Student: How does a minibinder grip a surface where oily side chains lie among charged ones, many of them acidic? That is the problem at this site on competence protein ComFB.

The target sequence is: MRLSEEIHNFTEFLLGEQIHALEIHKRCDLDTLQDLCCLVLNRLPPRYIRHDVDVLSAISDAEREQLVEKTKVAIEESLKFLEQDRRQAPRD

The starting binder is: HLNLSKPAARAALREIFREARRLARRGEASDEAIDRLAEQIARTVVSAPELNERLLVDLIHYVAFFFGSEFGDHADEQAEVYRRRRREARQ

Predicted structure:
């Protein structure tokens, strides 16, 4: 069995969704966005899944809202850290 | 359980995601492929309750997750197209 092709981290999907919903990809260059994603994913529990359709279909509105809120908080905390770091970096 | 017809709808959606992964691996991800896959998703969840509207959006965005982050804006546009179609069909 090849584990890597059939296993996905659902937390990565949720992060991507919130980045677009909050329009963070329009506020950050690619390097900053990649740093943000690493910080957020390291702050959140991973949720490795095989059956994407079943998980997407089975998540209740309450569960989805809870996961979204935790993801938003992690994003906000990670942005504060990166904003402090960016102010010390050269600007174009 | 699911608001979809369980075996047939799930099988159809699984095939759609398998095709999305195949296109991504071959470097054939595109806005046009999202359009085609979104239409297939919408057909599979037609007549669904309002909870399936959220599922429809999640499924279209999940295709973009396989394709890459640069496709997120187009997936948002397609999800909104199908949400609007459903609201208009109810009127």
């Amino acid at each position: 069995m090849r584990l890597s092709e059939e296993i996905h981290n659902f937390t990565e999907f949720l992060l991507g969704e919130q980045i677009h919903a909050l329009e963070i990809h329009k506020r950050c260059d690619l390097d900053t966005l990649q740093d943000l994603c690493c910080l957020v994913l390291n702050r959140l529990p991973p949720r490795y899944i095989r059956h994407d359709v079943d998980v997407l279909s089975a998540i209740s509105d309450a569960e989805r809202e809870q996961l979204v809120e935790k993801t938003k908080v992690a994003i906000e905390e990670s942005l504060k850290f990166l904003e402090q770091d960016r102010r010390q970096a050269p600007r174009d | 359980h699911l608001n979809l017809s369980k075996p047939a709808a799930r099988a159809a959606l699984r095939e759609i995601f398998r095709e999305a992964r195949r296109l991504a691996r071959r470097g054939e991800a595109s806005d046009e492929a999202i359009d085609r896959l979104a239409e297939q998703i919408a057909r599979t969840v037609v007549s669904a309750p309002e909870l399936n509207e959220r599922l429809l959006v999640d499924l279209i965005h999940y295709v973009a997750f396989f394709f890459g982050s640069e496709f997120g804006d187009h997936a948002d546009e397609q999800a909104e197209v199908y949400r609007r179609r459903r609201r208009e069909a109810r009127q």

Tutor: It has to cover nonpolar groups while leaving charges with water or a suitable partner. All the structures and binding outcomes we discuss are computed estimates, with none measured. Each mutant is compared with the parent sequence, meaning the best design so far.

Student: Would D58F, in the binder's third helix, count as affinity-maturing?

Tutor: No, predicted affinity erodes sharply. D58 forms a salt bridge with target R64, despite lying near the like charge of target E17. Phenylalanine cannot make that bridge, a likely cause, though the mutant has no reliable modelled position.

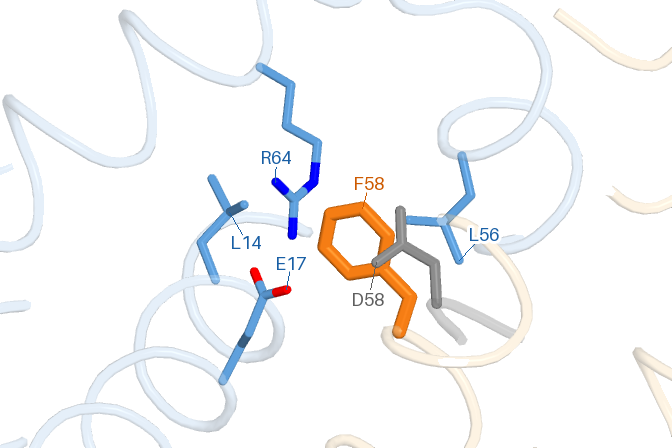
D58F, with the old side chain gray, the new one orange, and target L14, E17, L56 and R64 blue. The close-ups each come from a single predicted structure, whose polar contacts are dashed; a bond that most other predictions lack is treated as absent in the text.

Student: Up, down or flat: how does F17Y in the first helix affect binding?

Tutor: Down, by prediction. F17 rests against target D52, V53 and L56. An added hydroxyl may be awkward to bury there, but the mutant's placement is too uncertain to tell.

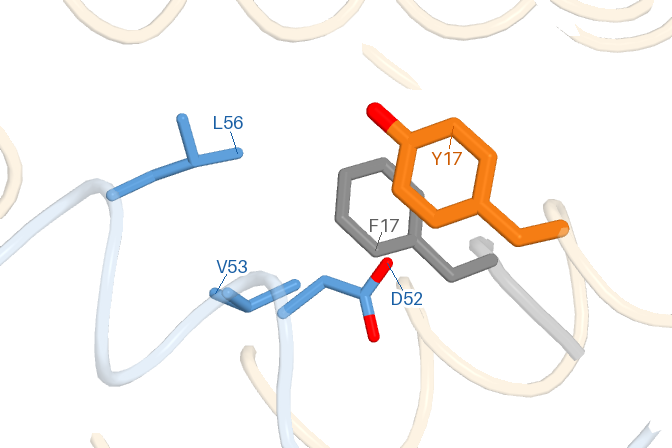
F17Y beside target D52, V53 and L56.

Student: Is binding preserved, improved or reduced following D73T in the fourth helix?

Tutor: Reduced, in the model. D73 only grazes target H20, H25 and K26, and the mutant yields no dependable arrangement, so the contacts leave this loss unexplained.

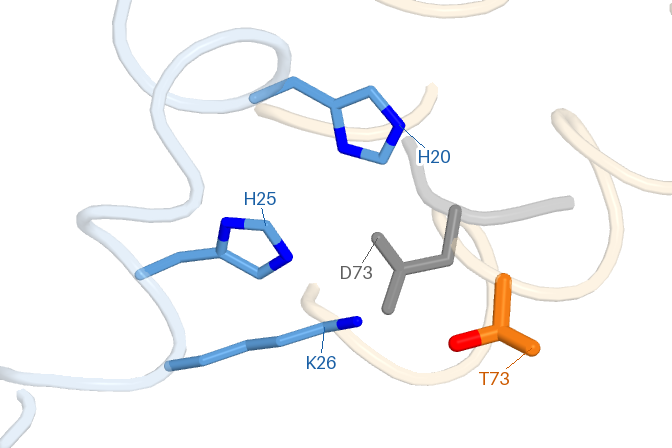
D73T with target H20, H25 and K26.

Student: Would you keep or drop F65K in the third helix?

Tutor: Drop it; predicted binding suffers badly. F65 lies against target E12 and F13. Lysine might seem a match for the glutamate, but it gives up a flat packing surface. How this mutant would sit is unclear.

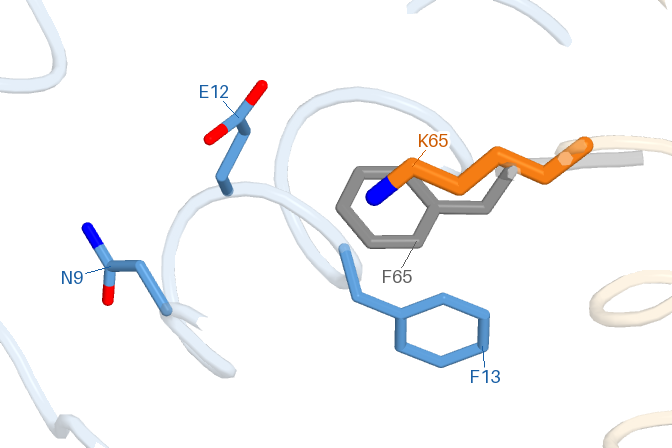
F65K near target N9, E12 and F13.

Student: Does H61S, a turn earlier, mature affinity?

Tutor: No, computed affinity stays about flat. Serine loses histidine's hydrogen bond and packing with target E17. Binder L59 gains contact with target V53 and L56, perhaps compensating, while binder F17 leaves L56. The starting design remains the parent sequence.

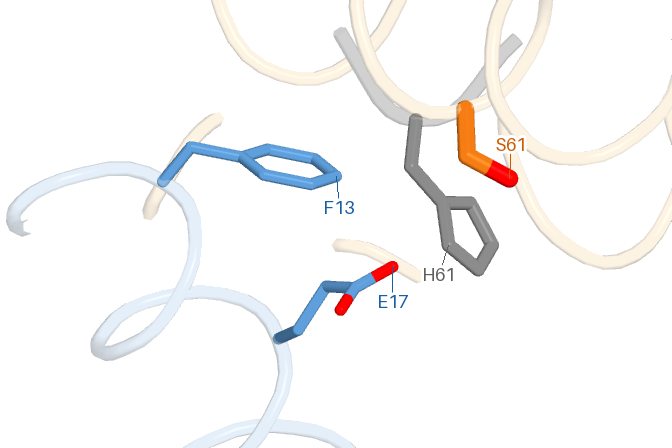
H61S with target F13 and E17.

Student: Does F66I in the third helix send binding up, down or nowhere?

Tutor: Up, as predicted affinity goes, so F66I enters the parent sequence. F66 leans on target H8, whereas isoleucine makes no lasting target contact. Binder R10 now reaches target V53, but these contacts don't clearly explain the gain.

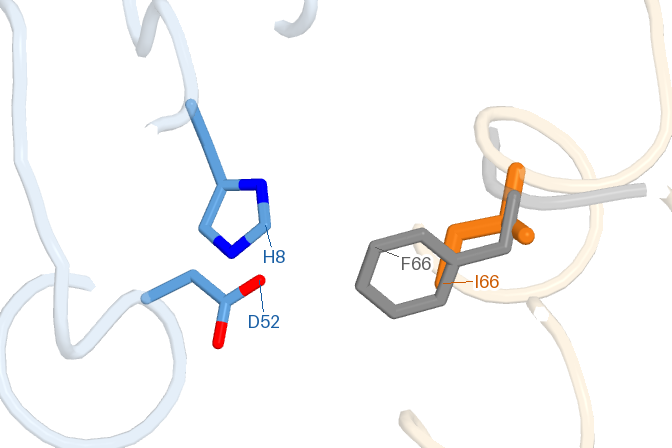
F66I with target H8 and D52.

Student: Does Y62I, on the same helix, preserve, improve or reduce binding?

Tutor: It reduces modelled binding. Isoleucine still touches target F13, D52 and L56, but lacks tyrosine's hydrogen bond to D52, and first-helix contacts shift. The broad ring, its hydroxyl or both may matter.

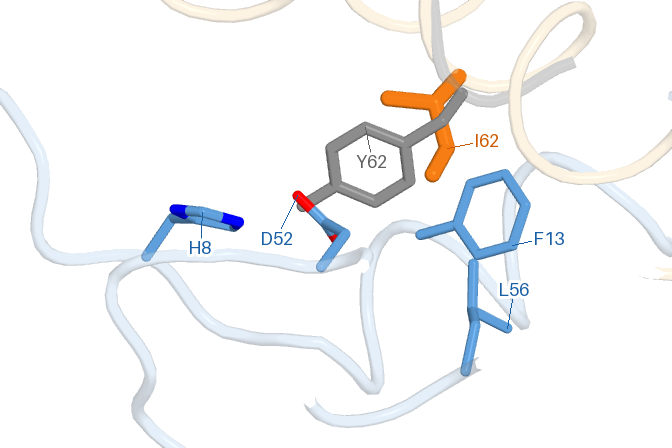
Y62I among target H8, F13, D52 and L56.

Student: Is F65H one to keep or drop?

Tutor: Keep it; predicted binding improves, and it joins F66I. Histidine meets target E12 and F13 just as phenylalanine does. It plausibly retains flat-ring packing while offering the glutamate a more polar neighbour.

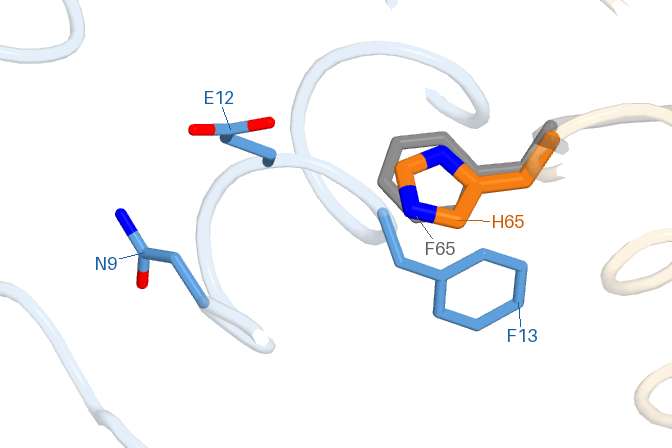
F65H near target N9, E12 and F13.

Student: Would F17M be an affinity-maturing substitution?

Tutor: No, expected affinity stays roughly level, so F17 remains. Methionine keeps contact with target D52 but lets go of V53 and L56. Binder R14, D58 and L59 gain packing while binder H61 and Y62 lose hydrogen bonds, possibly an even trade.

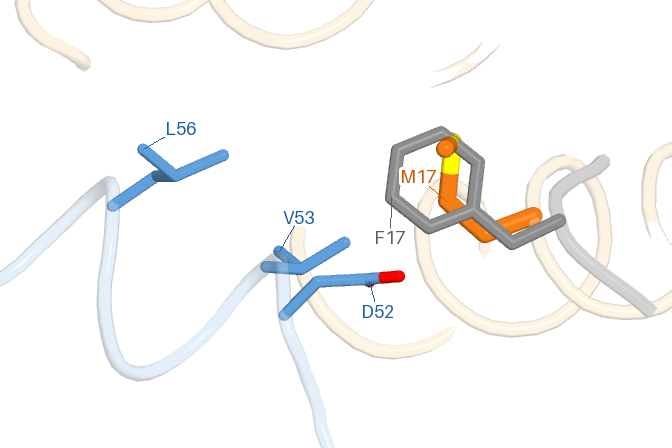
F17M beside target D52, V53 and L56.

Student: Up, down or flat for L59H in the third helix?

Tutor: Predicted binding goes down. Leucine only brushes target L56; histidine presses against it, and binder L55 loses its own contact there. A polar ring may be displacing a better nonpolar partner.

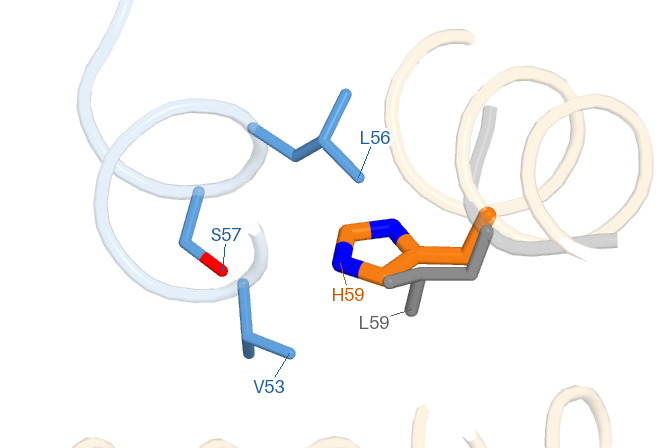
L59H with target V53, L56 and S57.

Student: Is binding preserved, improved or reduced with Y62A?

Tutor: Reduced, by prediction. Alanine retains target F13 but loses L56 and D52, including the hydrogen bond. Binder F17 also comes away from those two residues, suggesting that tyrosine supports the packing around it.

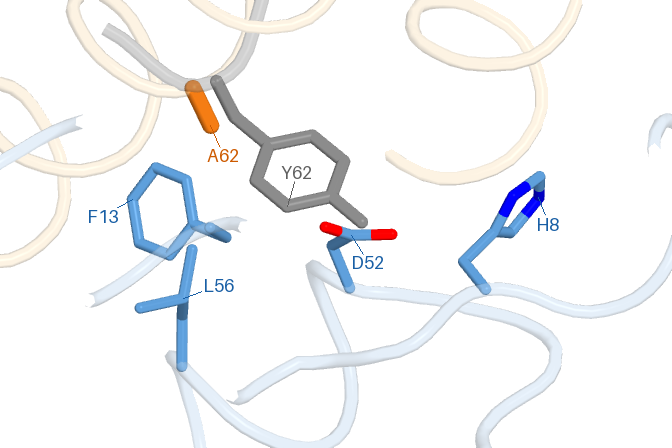
Y62A among target H8, F13, D52 and L56.

Student: Would you keep or drop G72W in the fourth helix?

Tutor: Keep it; modelled binding improves, making this the parent sequence. Glycine scarcely reaches target H20, whereas tryptophan spreads across target F13, G16, E17 and H20. The absence of a side chain on G16 probably leaves room for the large ring. Binder H61 trades its hydrogen bond and packing with target E17 for contact with F13.

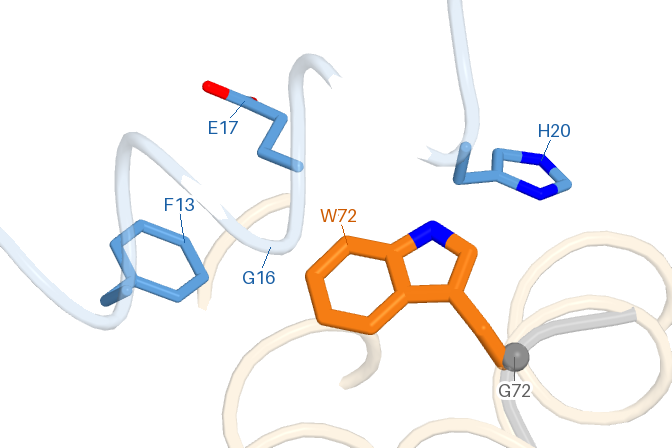
G72W with target F13, G16, E17 and H20.

Student: On this background, does F17M mature affinity?

Tutor: Yes, predicted affinity rises, and F17M is carried forward. Methionine again keeps only target D52, and binder Y62 loses its hydrogen bond. Binder R14 gains target H51, while binder L59 gains target V53 and L56. The two backgrounds differ only by G72W, so the benefit appears to depend on it, though the contacts don't show how.

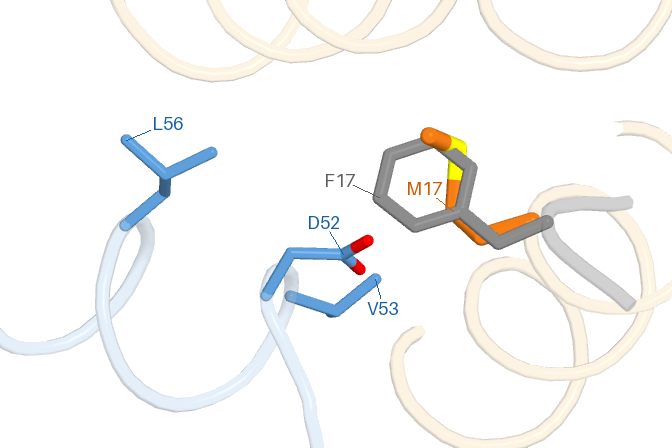
F17M with target D52, V53 and L56.

Student: Is binding up, down or flat with H65M?

Tutor: Far down, in the prediction. Histidine covers target E12 and F13; methionine shifts to F13 and G16. Binder W72 loses target G16 and binder H61 loses target F13, so the flexible chain may intrude on its neighbours.

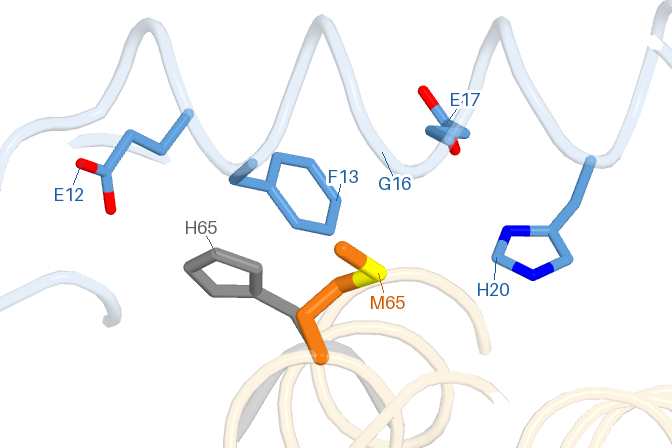
H65M among target E12, F13, G16, E17 and H20.

Student: Does R86F, late in the fourth helix, preserve, improve or reduce binding?

Tutor: Computed binding is essentially preserved. Neither side chain holds a contact with the target, and the parent sequence keeps R86.

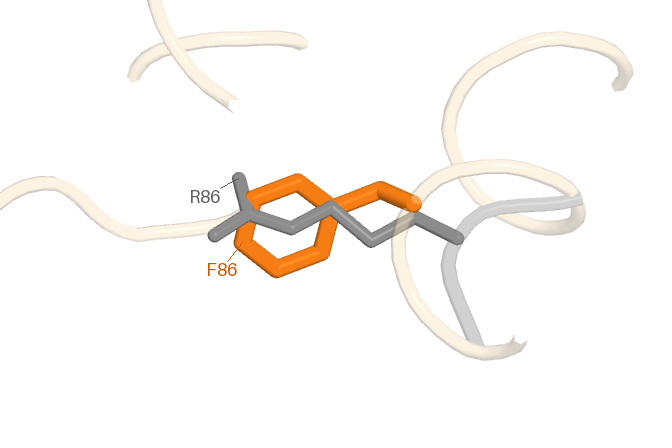
R86F, with no target residue near enough to draw.

Student: Keep or drop I34F in the second helix?

Tutor: Either way; predicted binding hardly shifts, and I34 stays. Neither residue engages the target. Binder R25 gains a salt bridge to target E5 and binder D76 a hydrogen bond to target H20, without evident benefit.

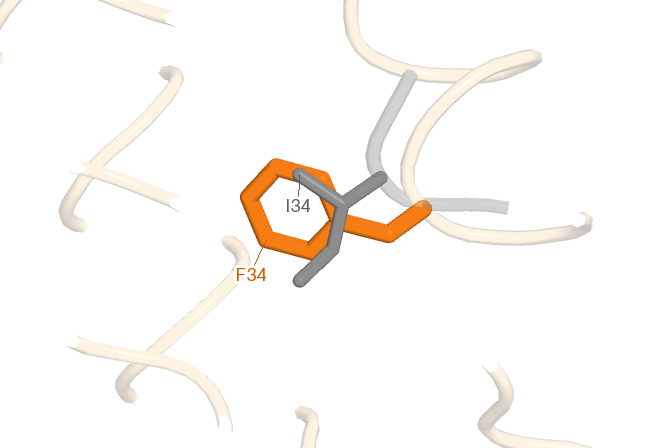
I34F, with no target residue close enough to show.

Student: Would L55S in the third helix count as affinity-maturing?

Tutor: No, it erodes expected affinity. Leucine sits against target L56 and S57, which serine only skims. Other contacts rearrange too, but lost nonpolar cover is a likely cause.

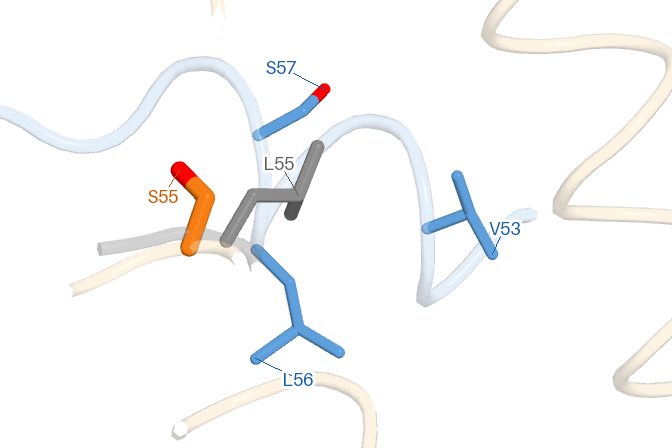
L55S near target V53, L56 and S57.

Student: Up, down or flat for R10T in the first helix?

Tutor: About flat, by prediction, so R10 stays. Arginine rests on target V53, while threonine makes only glancing contact with V53 and D54. That packing seems dispensable.

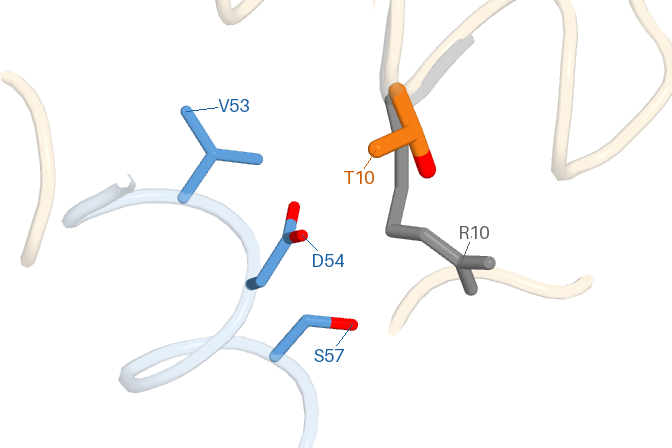
R10T with target V53, D54 and S57.

Student: Is binding preserved, improved or reduced after R25N, also in the first helix?

Tutor: Preserved, in the model. Arginine only grazes target E5 and asparagine has no stable contact, so there seems little to lose. The parent sequence is unchanged.

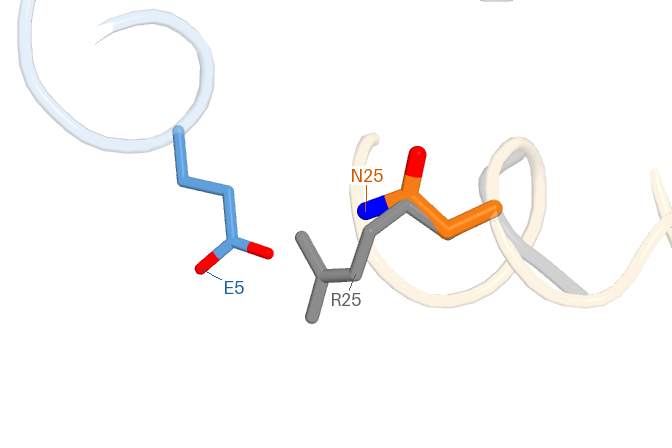
R25N with target E5.

Student: Which design comes out best overall?

Tutor: The one carrying F17M/F65H/F66I/G72W, which is predicted to bind far better than the start.

Its sequence is: HLNLSKPAARAALREIMREARRLARRGEASDEAIDRLAEQIARTVVSAPELNERLLVDLIHYVAHIFGSEFWDHADEQAEVYRRRRREARQ

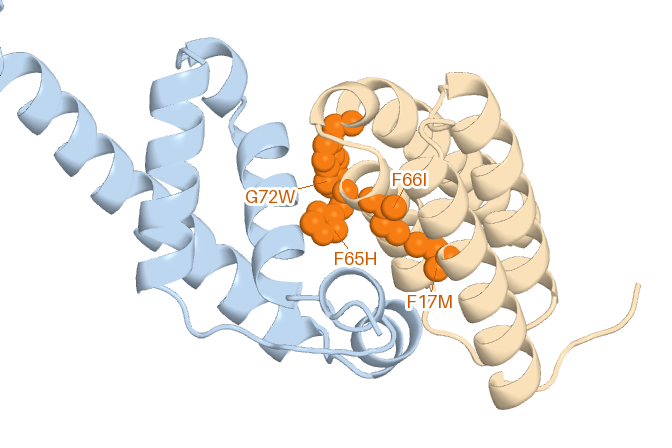
The final complex, with the target pale blue, the binder pale orange and side chains that differ from the start as orange spheres.

Student: What does this target want from a binder?

Tutor: Along the target helix bearing E12, F13, G16 and H20, the predictions favor rings: tryptophan at binder position 72 and histidine at 65. Phenylalanine at 65 does less well, and lysine and methionine each bring a large predicted loss.

Around target D52, V53 and L56, they favor tyrosine at binder position 62 and leucines at 55 and 59. Methionine beats phenylalanine at binder position 17 only with W72 present, and isoleucine beats it at 66. In the best model, salt bridges flank this packing: binder D58 with target R64, binder R14 with target D54, and binder R54 with target D61, though only the first is probed by a substitution.

On the binder, the predictions argue against shrinking Y62 or L55, and against D58F, L59H, F17Y and D73T, while positions 10, 25, 34, 61 and 86 tolerate the substitutions tried. Overall, they favor well-fitted rings and leucines over the target's nonpolar patches, with complementary charges alongside.